Interviewer: The target is the thiamine biosynthesis protein ThiS from Gammaproteobacteria: MKVLLNGSSYSLKDNCSLDSLIKNLELDGKYAVEINQNIIPRSQYRTKKISNGDKIEIVQAIGGG

The starting design is a 92-residue minibinder: EPSPAESLREARRMAERKAEQFVELLKEDTPEAKETIRIQFVNLGRDLIRKLSAFPELQEIIRSVLRRAGGMSDEELIEELRGVIRAIAAAD

Backbone model:
């Protein structure tokens, strides 16, 4: 399947969960995730399934906040 | 290209949606949810400032909130965001 990840096309295996995507990106530090303008809390990462065409935004904390 | 009036409406909808999501996150009462609110609050402020290029007084209100955010409780942040929403609505 294909999604938009921070505005760019990104290919994923079918039946991919959000936690699997986050692990593959090897993000460091603090971040937050939105899918289709909905904030996904960390408690839901393992159960949130990604759908074809989802708009995924990953926001990292850089500097203060 | 959105008009100034459309930009106000889009900014208002964006801020209202985030305020609702922050209230729901706060109910989780976990350090992770609180951290998510702080990250998303700063990002929201930056997005609103970009959308409101035609309204420098609104931009300055938002910049003031961002500067003060570190000294606010999560509940105070949400209340400040509601104040921003009211200011945007009043400009329309």
């Amino acid at each position: 399947m294909k999604v938009l990840l921070n505005g760019s096309s990104y290919s994923l295996k079918d039946n991919c969960s959000l936690d699997s995507l986050i692990k593959n990106l090897e993000l460091d530090g603090k971040y937050a995730v939105e899918i289709n303008q909905n904030i996904i809390p960390r408690s839901q990462y393992r159960t949130k399934k990604i759908s074809n065409g989802d708009k995924i935004e990953i926001v990292q904390a850089i500097g203060g906040g | 290209e959105p008009s100034p009036a459309e930009s106000l409406r889009e900014a208002r909808r964006m801020a209202e949606r985030k305020a609702e999501q922050f209230v729901e996150l706060l109910k989780e009462d976990t350090p992770e949810a609180k951290e998510t609110i702080r990250i998303q609050f700063v990002n929201l402020g930056r997005d609103l400032i970009r959308k409101l290029s035609a309204f420098p007084e609104l931009q300055e209100i938002i910049r003031s909130v961002l500067r003060r955010a570190g000294g606010m409780s999560d509940e105070e942040l949400i209340e400040e965001l509601r104040g921003v929403i009211r200011a945007i609505a009043a400009a329309d």

How does it sit on the target?

Designer: It uses two helices. On helix 1, binder K18, Q21, F22 and L25 gather around target I39, and K18 forms a salt bridge with target E34. On helix 2, binder I39, Q40 and N43 lie against the target's strands around A32 and V59. Both chains have an I39, so I'll specify which I mean. Every structure and change in binding I describe is computed, and none is measured.

Interviewer: Binder E28, on helix 1, rests against target P41. Is E28W predicted to improve binding, or is it a liability?

Designer: It's a serious predicted liability. The mutant has no reliable bound arrangement. Losing the carboxylate may be the trouble, possibly compounded by the bulky ring.

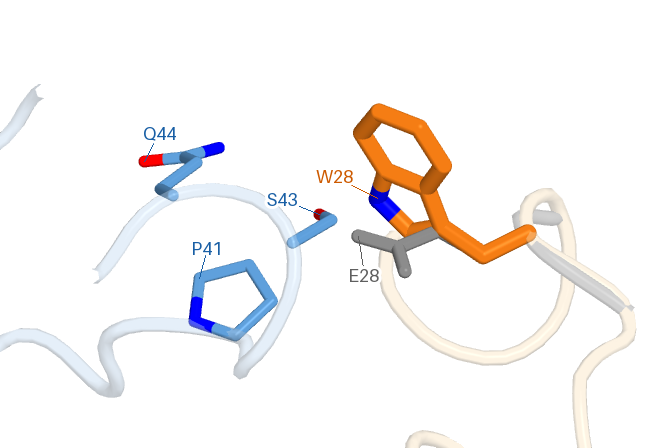
E28W is overlaid on the earlier design's pose, with the old side chain gray, the new one orange, and target P41, S43 and Q44 blue. In every panel, a dashed line is a polar contact in that particular model; the text goes by what most predictions agree on, which may be fewer bonds.

Interviewer: Binder L25 touches target I39 and P41. Would you keep L25Y or drop it?

Designer: Drop it; predicted binding suffers badly. The binder can't be placed with confidence. Leucine suits this nonpolar patch, and tyrosine may be too large for it.

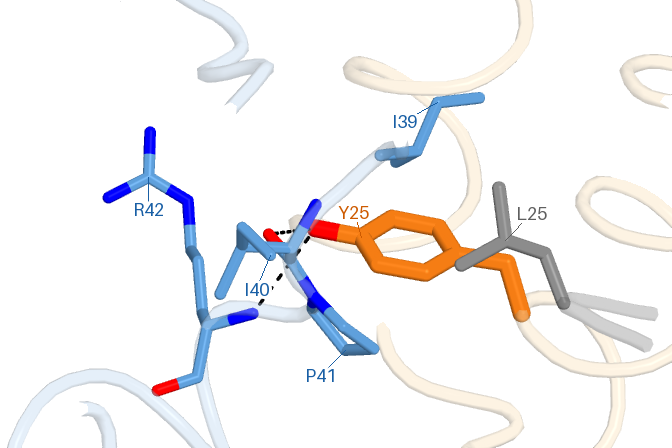
L25Y is shown with target I39, I40, P41 and R42.

Interviewer: Binder E1, in the N-terminal loop, makes no lasting target contact. Does E1S enhance predicted binding?

Designer: Yes, it enhances predicted binding, and this mutant becomes the current lead. Serine makes no lasting contact either, and binder Q21 stops packing against target N38. The contacts don't explain the gain.

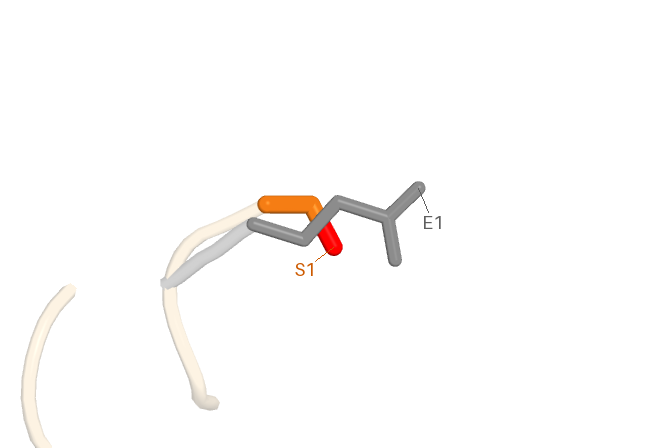
E1S is shown with no target residue close enough to draw.

Interviewer: Back at binder E28, beside target P41, would E28S be expected to hurt the current lead's grip?

Designer: Yes, it's expected to weaken binding sharply. No dependable pose emerges. Since a small residue fares poorly too, crowding alone seems an unlikely explanation at this position.

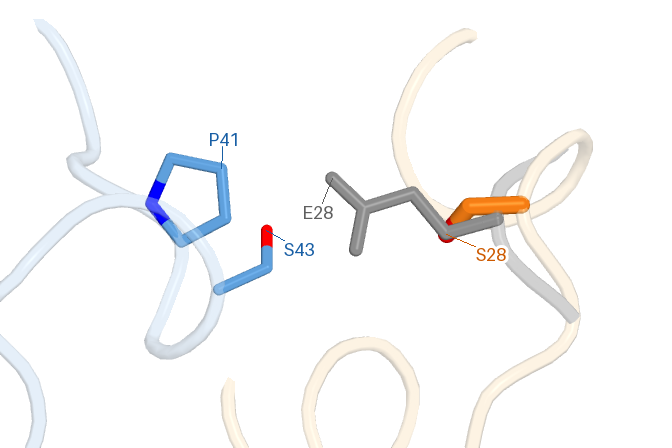
E28S is overlaid on the earlier design's pose beside target P41 and S43.

Interviewer: Binder R46, on helix 2, only grazes target I62. Is R46K tolerated without loss of predicted affinity?

Designer: Yes, with predicted affinity about unchanged. Lysine keeps the charge but has no persistent target contact, suggesting that the brush with target I62 matters little. The current lead retains R46.

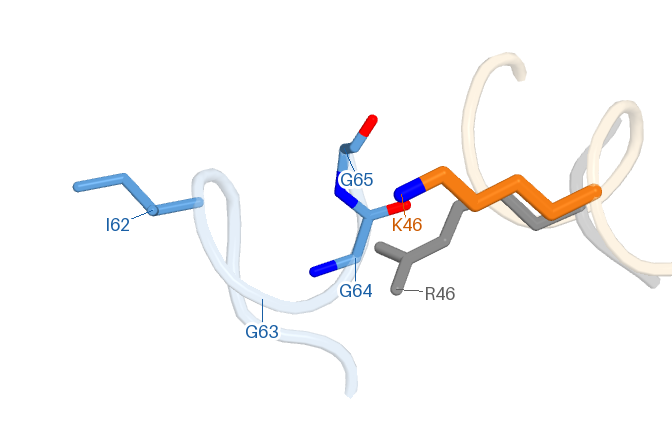
R46K is shown with target I62, G63, G64 and G65.

Interviewer: Binder Q40 lies against target A32, E34 and I39. In your view, should Q40K make the binder stick better?

Designer: No, computed binding is far worse, and the placement becomes uncertain. Despite the nearby target E34, this site is largely nonpolar, and burying a charge there probably costs too much.

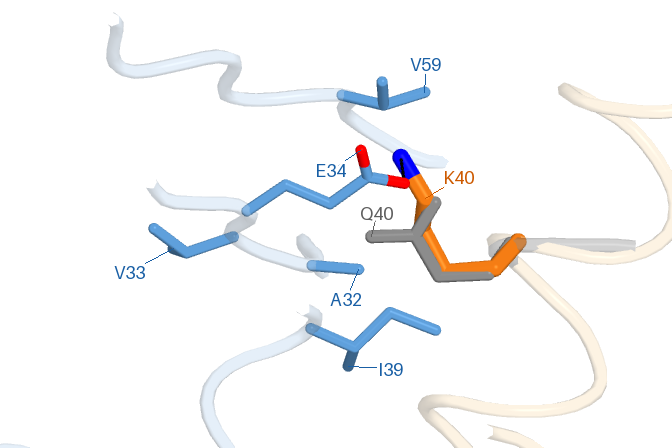
Q40K is shown with target A32, V33, E34, I39 and V59.

Interviewer: Binder I39 nestles among target K30, Y31, A32, V59 and A61. Does I39V improve modelled binding, or is it a liability?

Designer: It's a major liability in the prediction, leaving no convincing complex. Valine is just one carbon smaller, so this hollow probably needs to be filled closely.

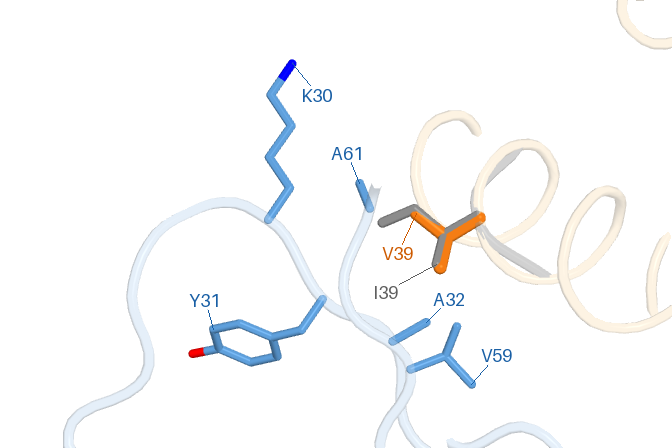
I39V is overlaid on the earlier design's pose among target K30, Y31, A32, V59 and A61.

Interviewer: E28Q puts an amide where the binder's glutamate meets target P41. Would you keep it or drop it?

Designer: Drop it; predicted binding falls steeply, with no trustworthy pose. Glutamine has nearly the same shape as glutamate, which points to the carboxylate itself, through its charge or its strength as a hydrogen bond acceptor. Packing on a proline doesn't explain that preference.

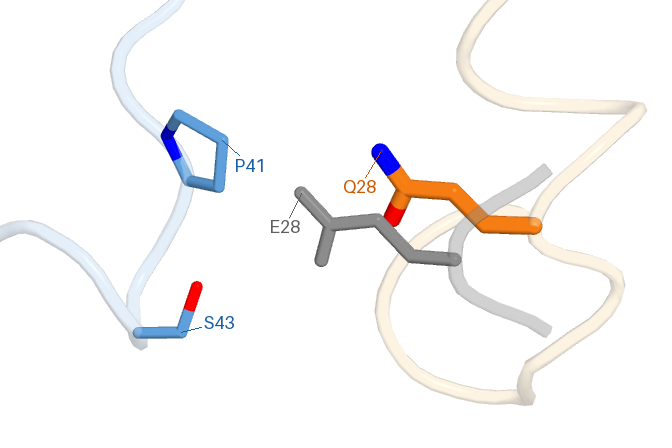
E28Q is shown with target P41 and S43.

Interviewer: Binder Q21 hydrogen-bonds to the backbone of target Q37 and I39, and also leans on the latter. Does Q21F enhance computed binding?

Designer: No, it greatly reduces computed binding. The mutant finds no clear seat on the target. Phenylalanine's ring can't make those hydrogen bonds, which is the likely cost.

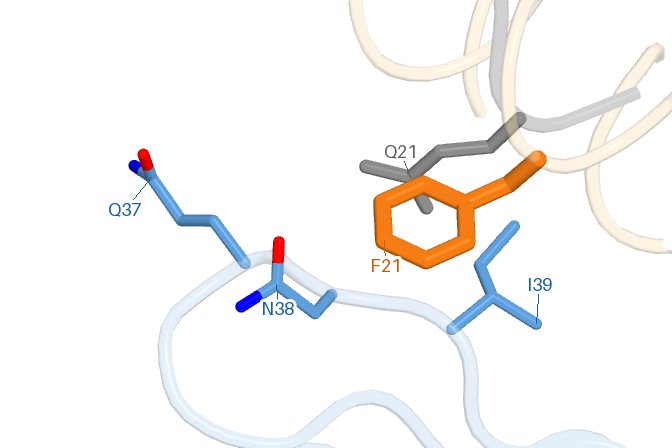
Q21F is shown with target Q37, N38 and I39.

Interviewer: Binder T36, on helix 2, only brushes target A32 and I39. Would T36S hurt the predicted grip?

Designer: Yes, predicted binding is much weaker, and the pose is unresolved. Such light contacts don't account for that. Threonine's methyl group might support neighboring side chains, but that is conjecture.

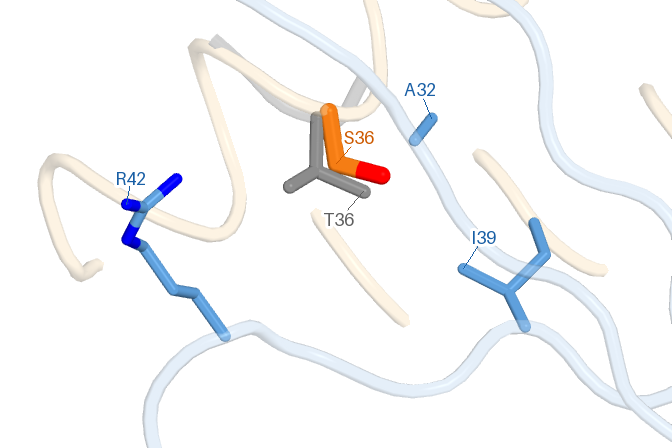
T36S is shown with target A32, I39 and R42.

Interviewer: Q21H puts histidine where the binder's glutamine bonds to the backbone of target Q37 and I39. Is it tolerated without loss of modelled affinity?

Designer: No, much of the modelled affinity is lost, along with any reliable docking. Histidine can form hydrogen bonds, so polarity alone seems insufficient. The target's backbone probably needs the reach and geometry of glutamine's amide.

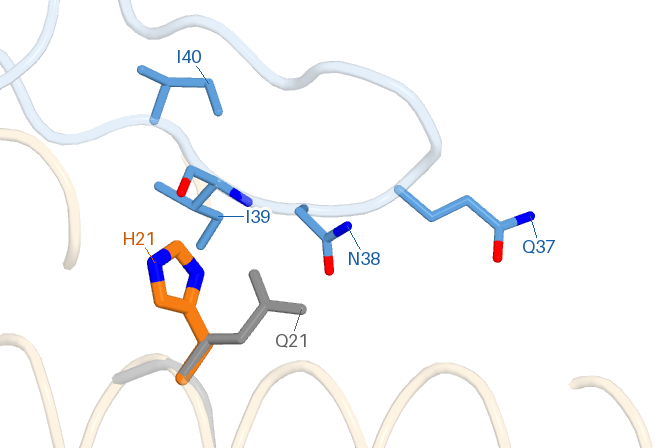
Q21H is overlaid on the earlier design's pose beside target Q37, N38, I39 and I40.

Interviewer: Take binder R46 again, with its faint touch on target I62. Do you expect R46P to make the binder stick better?

Designer: No, predicted binding is far worse, with no well-defined complex. Proline lacks the backbone hydrogen that a helix needs, so it probably distorts helix 2 and displaces the residues facing the target.

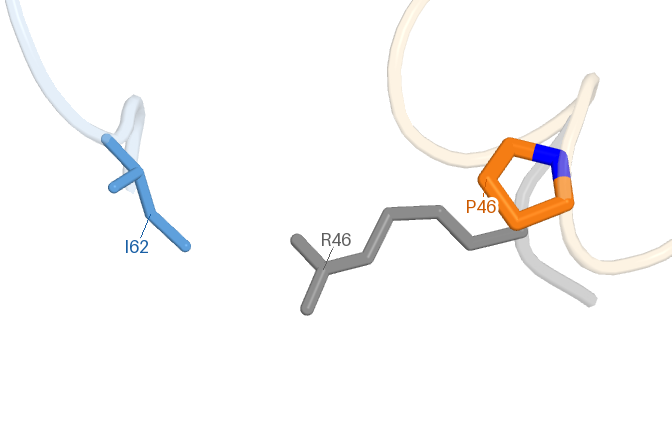
R46P is shown with target I62.

Interviewer: Binder N43 sits against target V59. Is N43K a predicted improvement or a liability?

Designer: It improves predicted binding and joins E1S in the current lead. Lysine still touches target V59 and adds a salt bridge to target E34, the likely source of the gain. Elsewhere, binder K18 gains a hydrogen bond to the backbone of target Q37, while binder R17 loses its own.

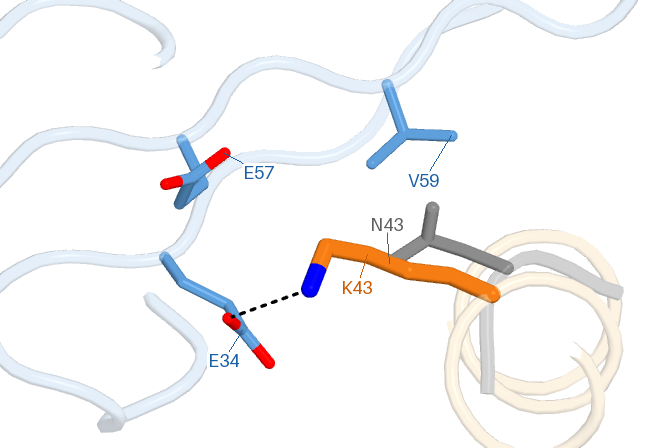
N43K is shown with target E34, E57 and V59.

Interviewer: Binder Q40 still contacts target A32, E34 and I39. Would you keep Q40I or drop it?

Designer: Keep it; computed binding improves greatly, so the current lead now carries E1S, N43K and Q40I. Isoleucine preserves those contacts and also reaches target V59. A branched hydrocarbon probably matches this mostly nonpolar surface better than polar glutamine or charged lysine does.

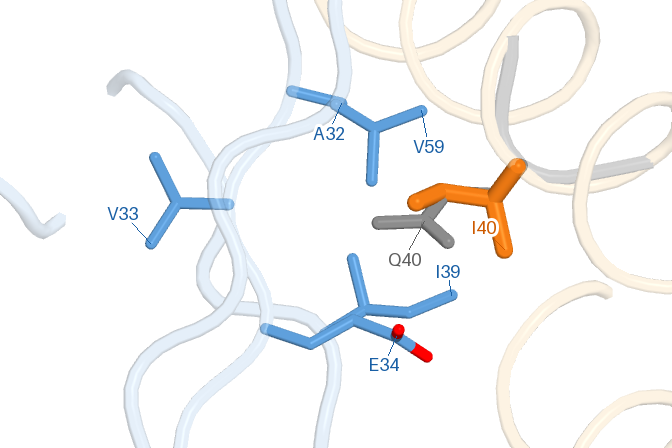
Q40I is shown with target A32, V33, E34, I39 and V59.

Interviewer: Binder E35, on helix 2, lies along target K30 and forms a salt bridge with it. Does E35Q enhance predicted binding?

Designer: No, predicted binding is essentially unaltered, and E35 stays. Glutamine keeps the packing on target K30 but loses the salt bridge. That pairing seems to contribute little, perhaps because water competes for both charges.

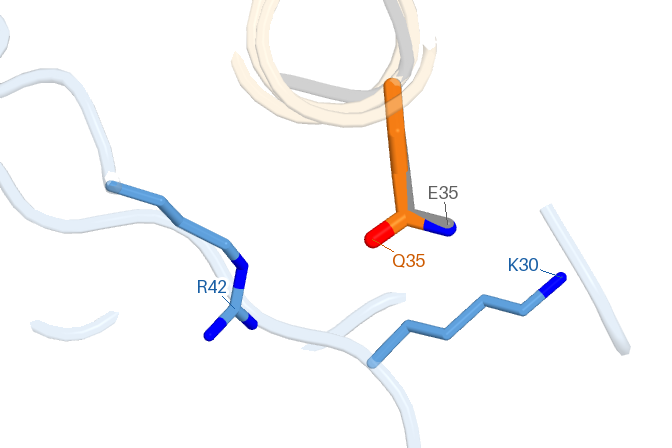
E35Q is shown with target K30 and R42.

Interviewer: E35D shortens the binder side chain that pairs with target K30. Would it hurt the modelled grip?

Designer: No, binding is expected to hold steady. Aspartate maintains both the packing and the salt bridge, so side-chain length appears to have some leeway here. The current lead is unchanged.

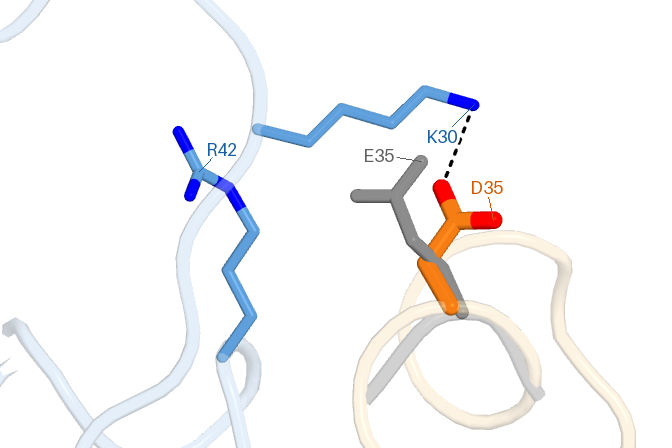
E35D is shown with target K30 and R42.

Interviewer: R46I puts a nonpolar residue where the binder's arginine skims target I62. Is that mutation tolerated without loss of computed affinity?

Designer: Yes, computed affinity is about the same, and R46 stays. Isoleucine makes no consistent target contact. The position apparently needs no charge, provided the helix remains intact.

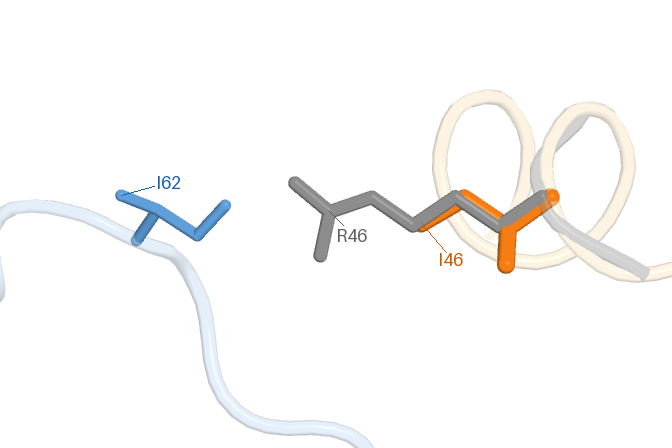
R46I is shown with target I62.

Interviewer: Binder D92, in the C-terminal loop, has no stable contact with the target. Would you expect D92Q to make the binder stick better?

Designer: No, predicted binding stays roughly where it is, so the mutation isn't carried forward. Glutamine doesn't engage the target either, which probably explains the lack of effect.

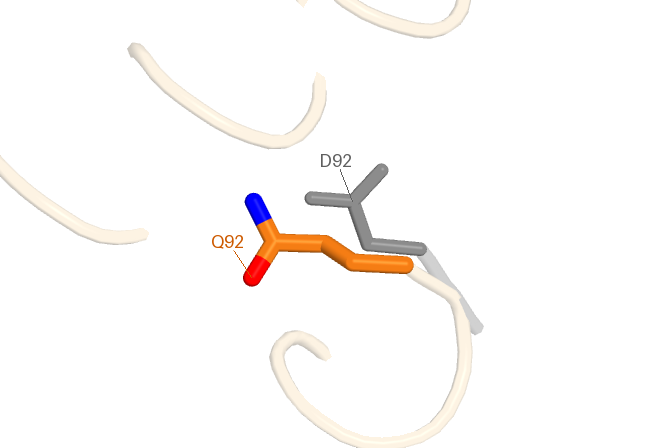
D92Q is shown with no target residue near enough to draw.

Interviewer: Which design ranks best overall?

Designer: The one combining E1S, Q40I and N43K: SPSPAESLREARRMAERKAEQFVELLKEDTPEAKETIRIIFVKLGRDLIRKLSAFPELQEIIRSVLRRAGGMSDEELIEELRGVIRAIAAAD

Its predicted binding is far better than the starting design's, and its interface is modelled with confidence.

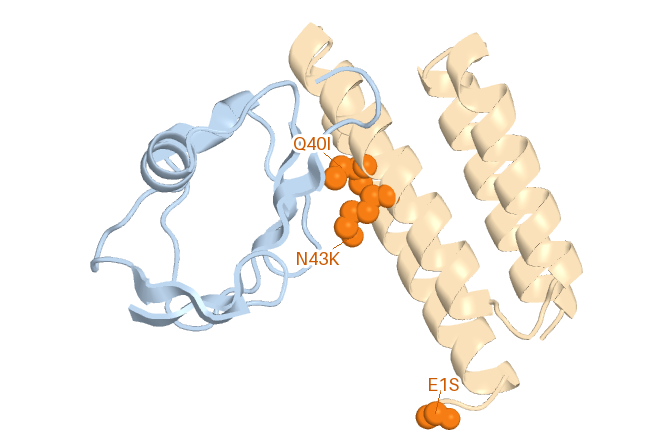
The final complex is shown with the target pale blue, the binder pale orange, and side chains that differ from the start as orange spheres.

Interviewer: What does this target want from a binder?

Designer: The predictions favor a closely fitted nonpolar center with specific polar contacts around it. Binder I39 and I40 cover the strand surface at target A32 and V59, while binder F22 meets target I39 and binder L25 meets target P41. Beside that center, binder K18 and K43 both pair with target E34.

They also favor glutamine at binder position 21, bonding to the backbone of target Q37 and I39, and glutamate at binder position 28. In the final complex, that glutamate touches target P41 and hydrogen-bonds to target S43, which may help explain its sensitivity. Binder T36 is worth retaining, though the reason is unclear.

Binder positions 35, 46 and 92 look more forgiving. The predictions argue against shrinking the binder's side chain at 39, putting lysine at 40, using the aromatic replacements tried at 21 and 25, removing the carboxylate at 28, or interrupting helix 2 with proline at 46.